The site on the arginine repressor posed a mixed chemical problem: a binder had to accommodate long, positively charged side chains, satisfy small polar groups on the neighbouring helical surface, and cover tyrosines on the adjacent strands. The starting design was an 81-residue minibinder with two helices.

Target sequence: MTKSNRLMLIKDIVENNTISTQQDLMNYLSEHGFEITQATVSRDMKELGLTKALNENGVYCYRLPKSASTNEVISKFRRIFRESVISLKISGNIVIIKCFTGMGNAACEALDIMEFEQILGTIAGDNTIFAVVESADKGEELISELNKLLGV

Starting binder: SPPSSRLRAILKRFYRFLEQIYQRFFRIYEDFQLLLYRYREEGEDEEEERAIERIVEFLDYLLDILDDMMDEVEEEIEAAQ

The two are predicted to dock like this:
């Protein structure tokens, strides 16, 4: 309850003011009766996804992310996929994704969450994913997209 | 002091230790996020940008672990009342 009110207040402060330092934010919170530690403010800022960016006046200030929950989820699953996958191959309308042993299901879950339109369905084994696509052309499109995730 | 009071004091001291660690990693995390932001604005070197992105992702993960530990310790402090 008190945490929820604090998070709402932090959002309001950041949206309506130029907040360039953690101390600025703590000063505003103190004015509204919240006497909390620097670490607590940092945990709140992390939870809200606050980052510094340049505003219209060329000043670095804290901002809320546009699609914080969506970007956060995708970023975590992108990392899981990147660290799980060994190689990509195509056979007709099947894209074959080889994974480290034991990582097939985790990588497949990550792949499913990213919702690639080219994929009709997936099956995961212990170290291999078959992603079925509509055509070989769609398979090559999918491989191109997946290579971007893998940093190739 | 009573045994439950002594346990609570120990747990609170550990919590403050975790707070110090969290704050240090959070500052590093912010520094790399800002560096990543500037690399994306300049478009200068995709390999360096990706390396910085991986560092940010690792720090994000470490902060999540610390956050979970602090939540767990907080629950133990409450249980020790």
């Amino acid at each position: 309850m008190t945490k929820s009110n604090r998070l709402m207040l932090i959002k309001d402060i950041v949206e309506n003011n130029t907040i360039s330092t953690q101390q600025d934010l703590m000063n505003y919170l103190s004015e509204h009766g919240f006497e909390i530690t620097q670490a607590t403010v940092s945990r709140d800022m992390k939870e809200l996804g606050l980052t510094k960016a340049l505003n219209e006046n060329g000043v670095y200030c804290y901002r809320l992310p546009k699609s914080a929950s969506t970007n956060e989820v995708i970023s975590k699953f992108r990392r899981i996929f990147r660290e799980s996958v060994i190689s990509l191959k195509i056979s007709g309308n099947i894209v074959i994704i080889k994974c480290f042993t034991g990582m097939g299901n985790a990588a497949c879950e990550a792949l499913d969450i990213m919702e690639f339109e080219q994929i009709l369905g997936t099956i995961a084994g212990d170290n291999t994913i078959f992603a079925v696509v509509e055509s070989a052309d769609k398979g090559e499109e999918l491989i191109s997209e997946l290579n971007k995730l893998l940093g190739v | 002091s009573p045994p439950s009071s002594r346990l609570r004091a120990i747990l609170k001291r550990f919590y403050r230790f975790l707070e110090q660690i969290y704050q240090r990693f959070f500052r590093i995390y912010e520094d790399f996020q800002l560096l990543l932001y500037r690399y994306r604005e300049e478009g200068e070197d995709e390999e360096e940008e990706r390396a910085i992105e991986r560092i940010v992702e690792f720090l994000d993960y470490l902060l999540d672990i610390l956050d979970d530990m602090m939540d767990e310790v907080e629950e133990e402090i409450e249980a020790a009342q």

All structures and binding outcomes were computed, and none was measured in the lab. In the starting model, binder helix 1 ran from target Thr37 and Arg43 to target Tyr60, while helix 2 offered carboxylates to target Arg43 and Lys46. Each variant was compared with its parent, the best design up to that point. Residues belong to the binder unless assigned to the target.

## Variant 1

This variant, carrying p.Glu30Asn and p.Met70Gln, was predicted to bind far less well than its parent. Glu30 had hydrogen-bonded to target Tyr62, and Met70 had rested against target Arg43. Amides may have replaced the carboxylate and hydrophobic chain poorly, but no reliable pose emerged to show it.

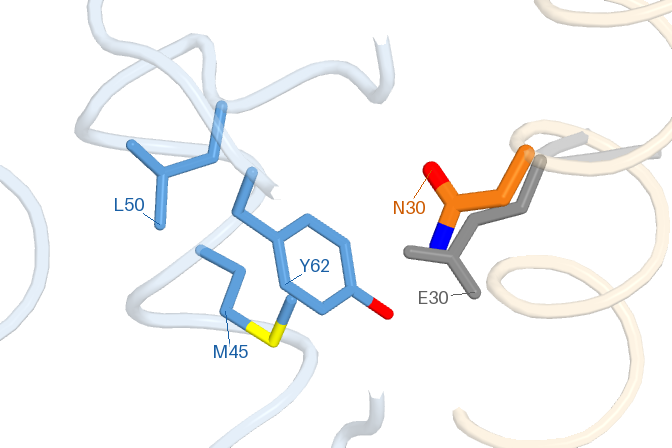
Mutation p.Glu30Asn on the parent's pose near target Met45, Leu50 and Tyr62, with the old side chain gray, the new orange and the target blue. The close-ups each come from a single predicted structure, whose polar contacts are dashed; the text goes by what most predictions agree on, which may be fewer bonds.

## Variant 2

With p.Glu19Asp and p.Asp71Glu, predicted binding went down sharply. Glu19 had hydrogen-bonded to target Thr37 and lain against Ala39, while Asp71 had formed a salt bridge with target Arg43. The variant could not be placed confidently. Both mutations conserved charge, suggesting that length mattered at one or both positions.

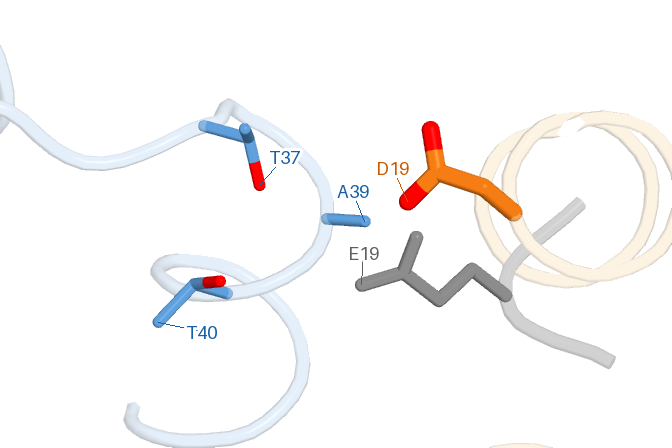
Mutation p.Glu19Asp beside target Thr37, Ala39 and Thr40.

## Variant 3

Following p.Glu30Asp, p.Asp60Ser and p.Glu72Ala, predicted binding was enhanced. The shorter Asp30 kept its hydrogen bond and packing with target Tyr62. Ser60 exchanged a salt bridge to target Lys46 for a hydrogen bond, and position 72 had no persistent partner before or after. No single mutation could be credited, and all three were carried forward.

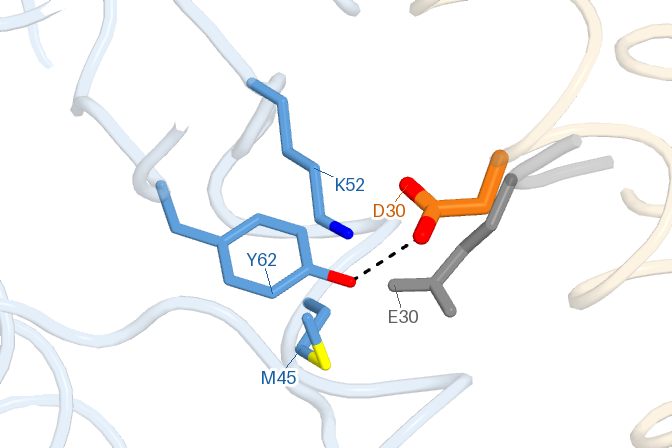
Mutation p.Glu30Asp with target Met45, Lys52 and Tyr62.

## Variant 4

The binder carrying p.Glu19Leu, p.Arg40Trp and p.Glu57Tyr greatly underperformed the parent in modelled binding. Glu19 had contacted target Ala39, Glu57 had paired with target Arg82, and Arg40 had sat near the like charge of target Arg78. Any relief of that repulsion was apparently outweighed, although the pose was too uncertain to say how.

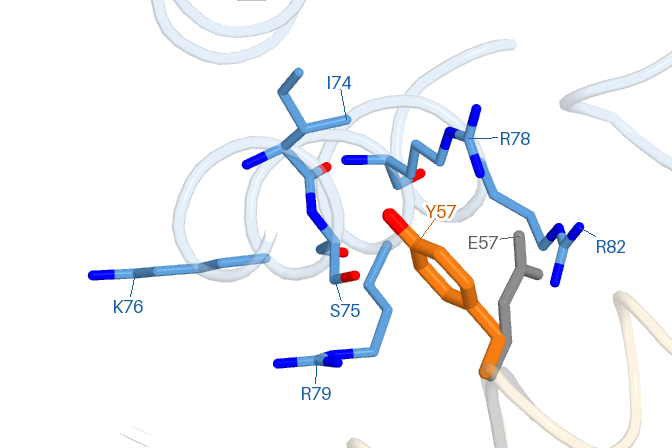
Mutation p.Glu57Tyr on the parent's pose, near target Ser75, Arg78, Arg79 and Arg82.

## Variant 5

When p.Tyr61Gly and p.Asp68Ala were made, computed binding went up. Neither original residue had engaged the target consistently. Gly61 now grazed target Arg79, and Ala68 brushed target Ile80, Met103 and Ala106. A methyl group plausibly suited that nonpolar patch better than a carboxylate, but such faint contacts explained little. Both mutations were kept.

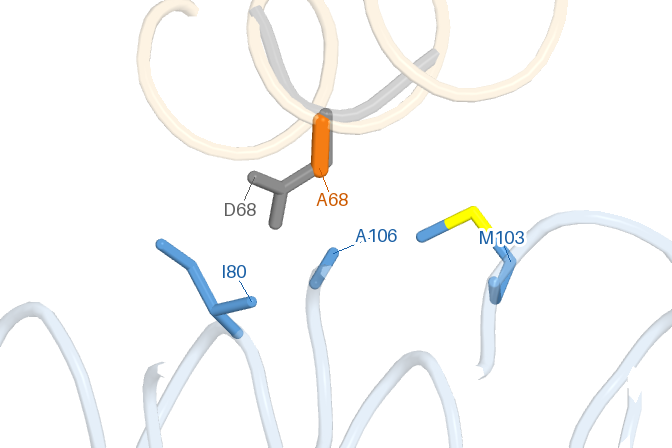
Mutation p.Asp68Ala near target Ile80, Met103 and Ala106, with the parent laid onto the new pose.

## Variant 6

After p.Ser60Arg and p.Ala68Ser, predicted binding was reduced. Arg60 gave up the hydrogen bond to target Lys46 and placed a positive charge near it, which was probably unfavorable. That lysine lost its packing with binder Tyr29, though it gained a salt bridge to binder Asp67. Ser68 also lost alanine's light nonpolar contacts.

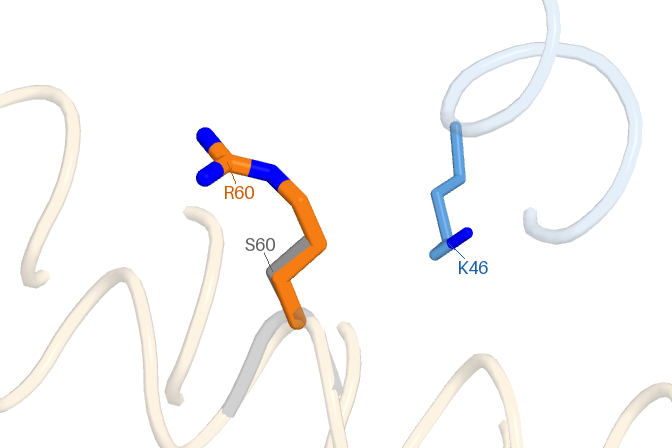
Mutation p.Ser60Arg beside target Lys46, with the parent laid onto the new pose.

## Variant 7

Carrying p.Asp67Leu and p.Glu75Ser, the binder fell far short of the parent in predicted binding. Asp67 had held target Arg43 through a salt bridge and a backbone hydrogen bond, and Glu75 had hydrogen-bonded to target Asn105. No dependable pose remained. Leucine's inability to pair with arginine was a likely contributor.

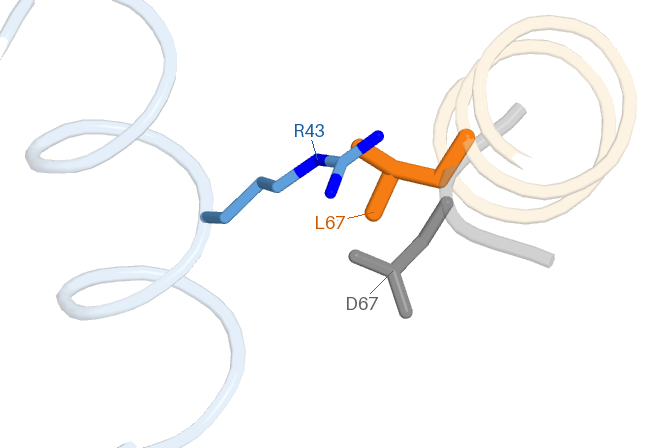
Mutation p.Asp67Leu beside target Arg43.

## Variant 8

With p.Asp30Leu and p.Glu57Leu, modelled binding dropped steeply. Leu30 still lay against target Tyr62 but could not hydrogen-bond to it. Position 57 had no stable contact in this parent or the variant, so the lost bond seemed the likelier cause.

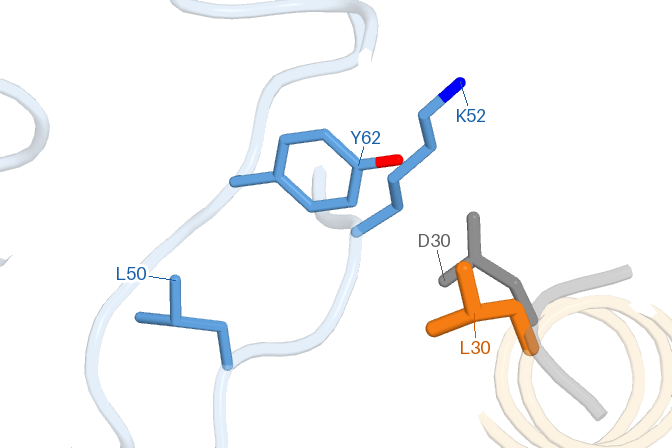
Mutation p.Asp30Leu with target Leu50, Lys52 and Tyr62.

## Variant 9

Following p.Tyr29Ser and p.Ala72Asn, computed binding was greatly reduced. Target Lys46 lost its packing against both position 29 and binder Phe26, while Asn72 lost alanine's glancing contact with target Gly102 and Met103. A new salt bridge from Asp30 to target Lys52 did not compensate. The aromatic rings had probably sheltered the hydrocarbon stem of target Lys46.

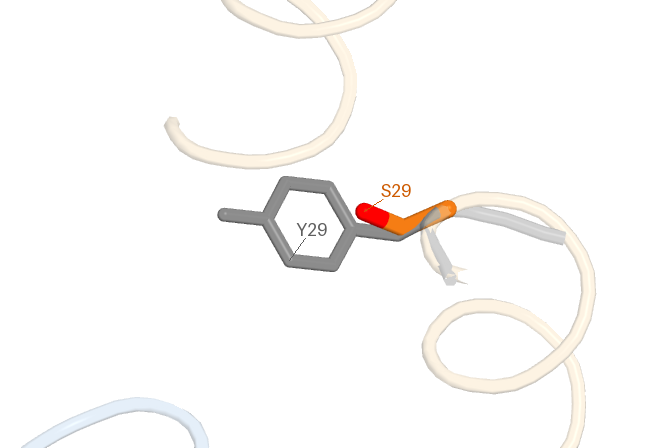
Mutation p.Tyr29Ser, with the parent laid onto the new pose and no target residue close enough to draw.

## Variant 10

The variant bearing p.Tyr22Asp and p.Ala72Asn was predicted to underperform the parent by a wide margin. Tyr22 had packed against target Ser42 and Arg43, and the new complex could not be modelled confidently. A complementary charge seemed a poor substitute for the ring, although p.Ala72Asn, shared with variant 9, could have contributed to both losses.

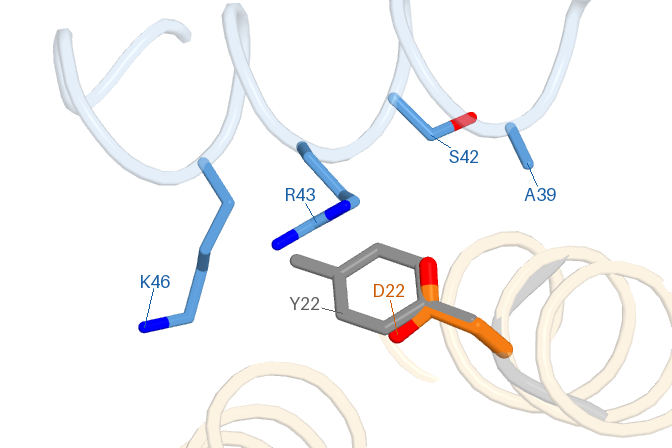
Mutation p.Tyr22Asp on the parent's pose, near target Ala39, Ser42, Arg43 and Lys46.

## Variant 11

When p.Tyr22Leu and p.Leu34Ala were introduced, predicted binding went down markedly. Leu22 contacted target Ala39 and Arg43 but no longer Ser42, and Ala34 scarcely reached target Lys52 and Tyr60, which leucine had covered. Phe26 and Arg38 also lost packing, although Asp30 paired with target Lys52. The smaller side chains probably left the interface underfilled.

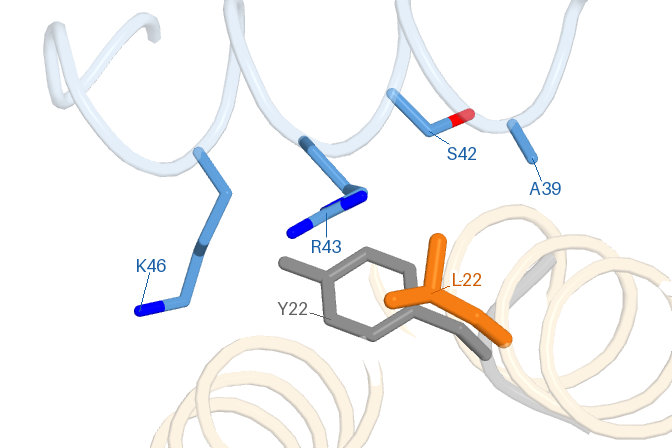
Mutation p.Tyr22Leu among target Ala39, Ser42, Arg43 and Lys46.

## Variant 12

After p.Gln23Glu and p.Leu63Val, modelled binding was reduced. Glu23 rested against target Gln38 and Ala39 but lacked glutamine's hydrogen bonds to target Gln22 and Ser42. Val63 preserved contact with target Lys46. This pointed toward position 23, where an amide can donate hydrogen bonds and a carboxylate can only accept them.

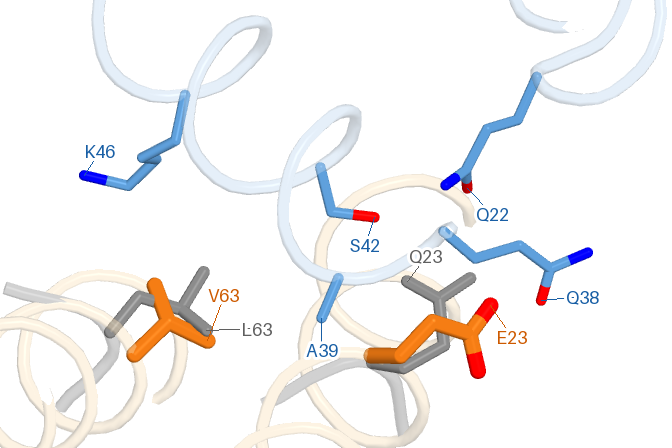
Mutations p.Gln23Glu and p.Leu63Val with target Gln22, Gln38, Ala39, Ser42 and Lys46.

## Variant 13

The binder carrying p.Tyr29Leu and p.Tyr37Glu trailed the parent badly in computed binding. Leu29 still met target Lys46, but Phe26 no longer did. Glu37 stayed against target Ala53 and Tyr60 yet lost the hydrogen bond to the backbone of target Leu54, perhaps for lack of reach. New polar contacts from Asp30 and Ser60 did not offset the losses.

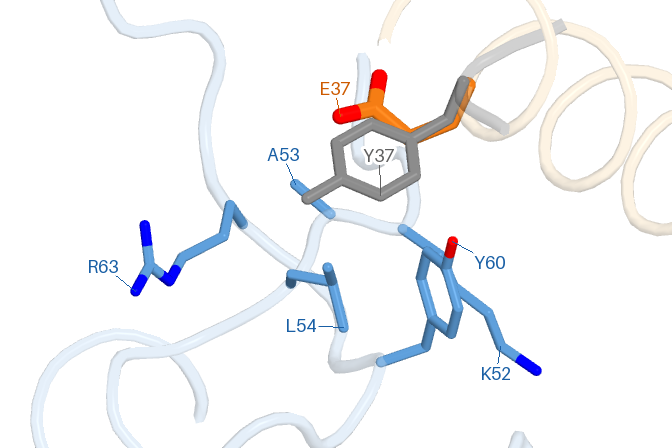
Mutation p.Tyr37Glu with target Lys52, Ala53, Leu54, Tyr60 and Arg63.

## Variant 14

With p.Gln33Ser and p.Arg38Glu, predicted binding stayed about level. Ser33 retained only a trace of glutamine's contact with target Thr51, while Glu38 replaced packing against target Tyr60 with a hydrogen bond. Both positions appeared tolerant, unless opposing effects cancelled. The parent was retained.

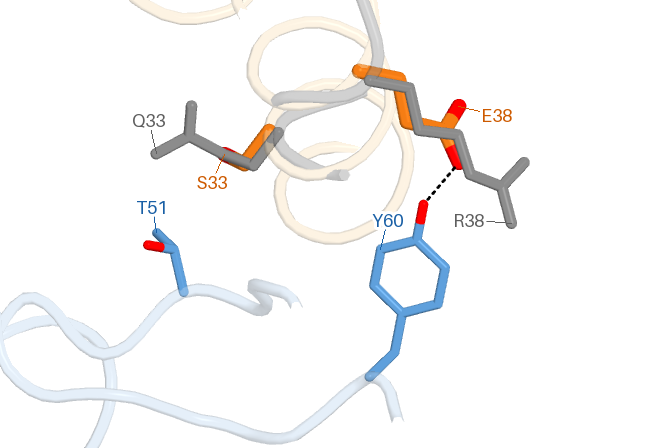
Mutations p.Arg38Glu and p.Gln33Ser near target Thr51 and Tyr60.

## Variant 15

Following p.Tyr29Trp, p.Asp30His and p.Ala72Gln, modelled binding was severely reduced. In the parent, Tyr29 had covered target Lys46, Asp30 had bonded to target Tyr62, and Ala72 had skimmed target Gly102 and Met103. Every replacement was larger, so crowding was possible, but without a trustworthy pose the cause stayed open.

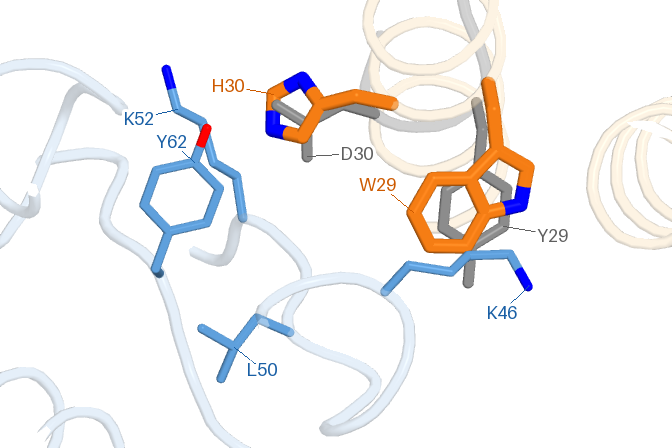
Mutations p.Asp30His and p.Tyr29Trp with target Lys46, Leu50, Lys52 and Tyr62.

## Variant 16

The variant carrying p.Arg27Asn and p.Glu41Met outperformed the parent in predicted binding. Arg27 had grazed target Gln22 and Gln38, and Asn27 grazed only the former. Met41 lightly touched target Arg78, whereas Glu41 had lacked a regular partner. The pose shifted, adding a hydrogen bond from Gln23 to the backbone of target Ala39, packing between Arg40 and target Glu72, and a salt bridge from Glu49 to target Arg79. The benefit may therefore have been indirect. Both mutations were carried forward.

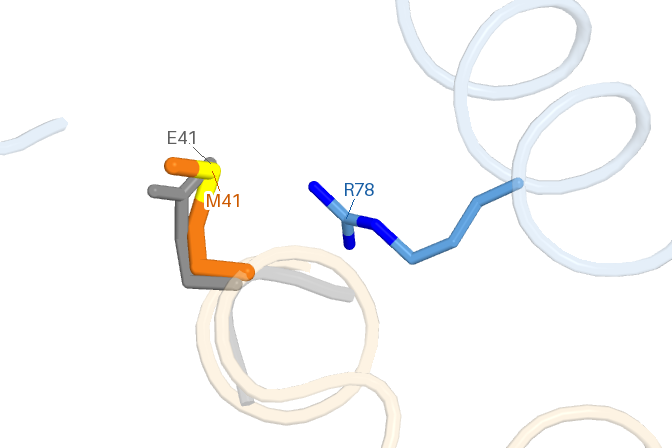
Mutation p.Glu41Met near target Arg78, with the parent laid onto the new pose.

## Variant 17

When p.Arg38Gln and p.Ala80Leu were made, computed binding hardly moved. Gln38 traded packing against target Tyr60 for a hydrogen bond, and position 80 remained unengaged. The recently gained Arg40 and Glu49 contacts disappeared without evident net cost. Neither mutation was kept.

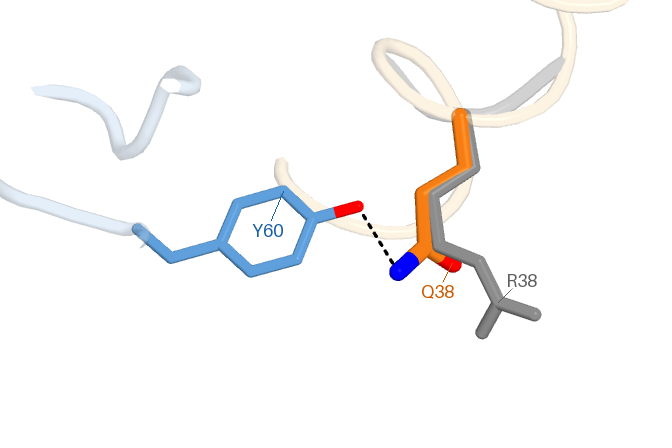
Mutation p.Arg38Gln beside target Tyr60, with the parent laid onto the new pose.

## Variant 18

After p.Tyr22Gln and p.Met70Glu, predicted binding was strongly reduced. Both new residues still touched target Arg43, Glu70 adding a salt bridge, and Gln22 hydrogen-bonded to target Ser42. However, Glu19 lost its bond to target Thr37, and Asp67 lost its backbone hydrogen bond with target Arg43. The added polar pairings apparently could not replace aromatic and hydrophobic cover.

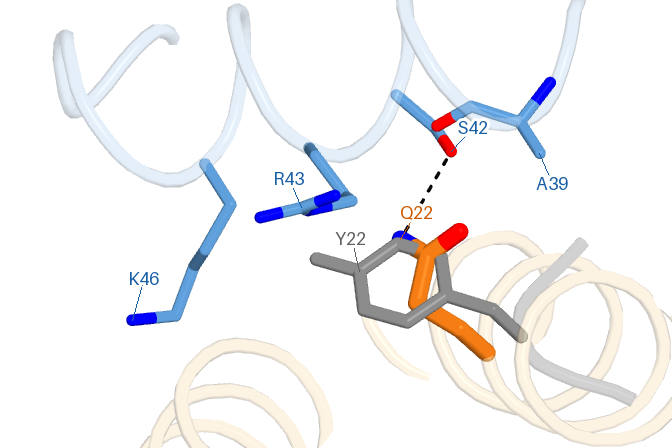
Mutation p.Tyr22Gln among target Ala39, Ser42, Arg43 and Lys46.

## Variant 19

Carrying p.Arg38Gln and p.Ala79Pro, the binder roughly matched the parent in modelled binding. Gln38 again hydrogen-bonded to target Tyr60, the Arg40 and Glu49 contacts again vanished, and Asn27 bonded to target Gln22. Proline was probably tolerated because position 79 lay near the chain's end, without a target partner. The parent was retained.

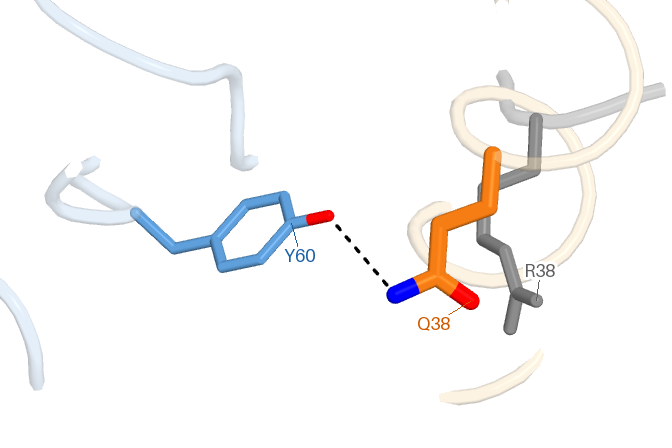
Mutation p.Arg38Gln next to target Tyr60.

## The resulting design

Variant 16 was the best overall and was predicted to bind far better than the starting design, with a confidently modelled interface. It combined p.Arg27Asn, p.Glu30Asp, p.Glu41Met, p.Asp60Ser, p.Tyr61Gly, p.Asp68Ala and p.Glu72Ala.

Final binder: SPPSSRLRAILKRFYRFLEQIYQRFFNIYDDFQLLLYRYRMEGEDEEEERAIERIVEFLSGLLDILDAMMDAVEEEIEAAQ

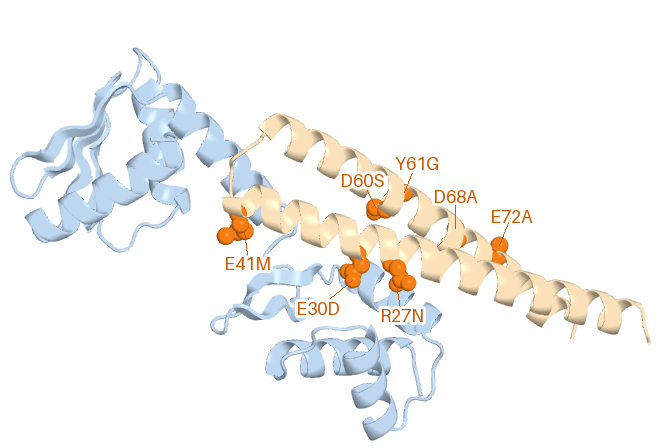
The final complex, with the target pale blue, the binder pale orange and side chains that differ from the start as orange spheres.

Because mutations always came in groups, preferences at single positions remained inferences. The predictions favored surrounding the target's basic side chains with both nonpolar cover and polar partners. For target Arg43, that meant Tyr22 and Met70 alongside Asp67, Asp71 and the untested Tyr15. For target Lys46, it meant Tyr29, Leu63 and Ser60, with the untested Phe26 and Asp64.

They also favored well-placed hydrogen bonds: glutamate at 19 for target Thr37, an amide at 23 for target Gln22 and Ser42, a carboxylate at 30 for target Tyr62, and tyrosine at 37 for the backbone of target Leu54. Leucine at 34 covered the target's strands, small residues suited 61, 68 and 72, and positions 33 and 38 left room for variation.

The predictions argued against replacing the tyrosines at 22, 29 and 37, removing the carboxylates at 30 and 67, making position 70 polar, or bringing a positive charge near target Lys46.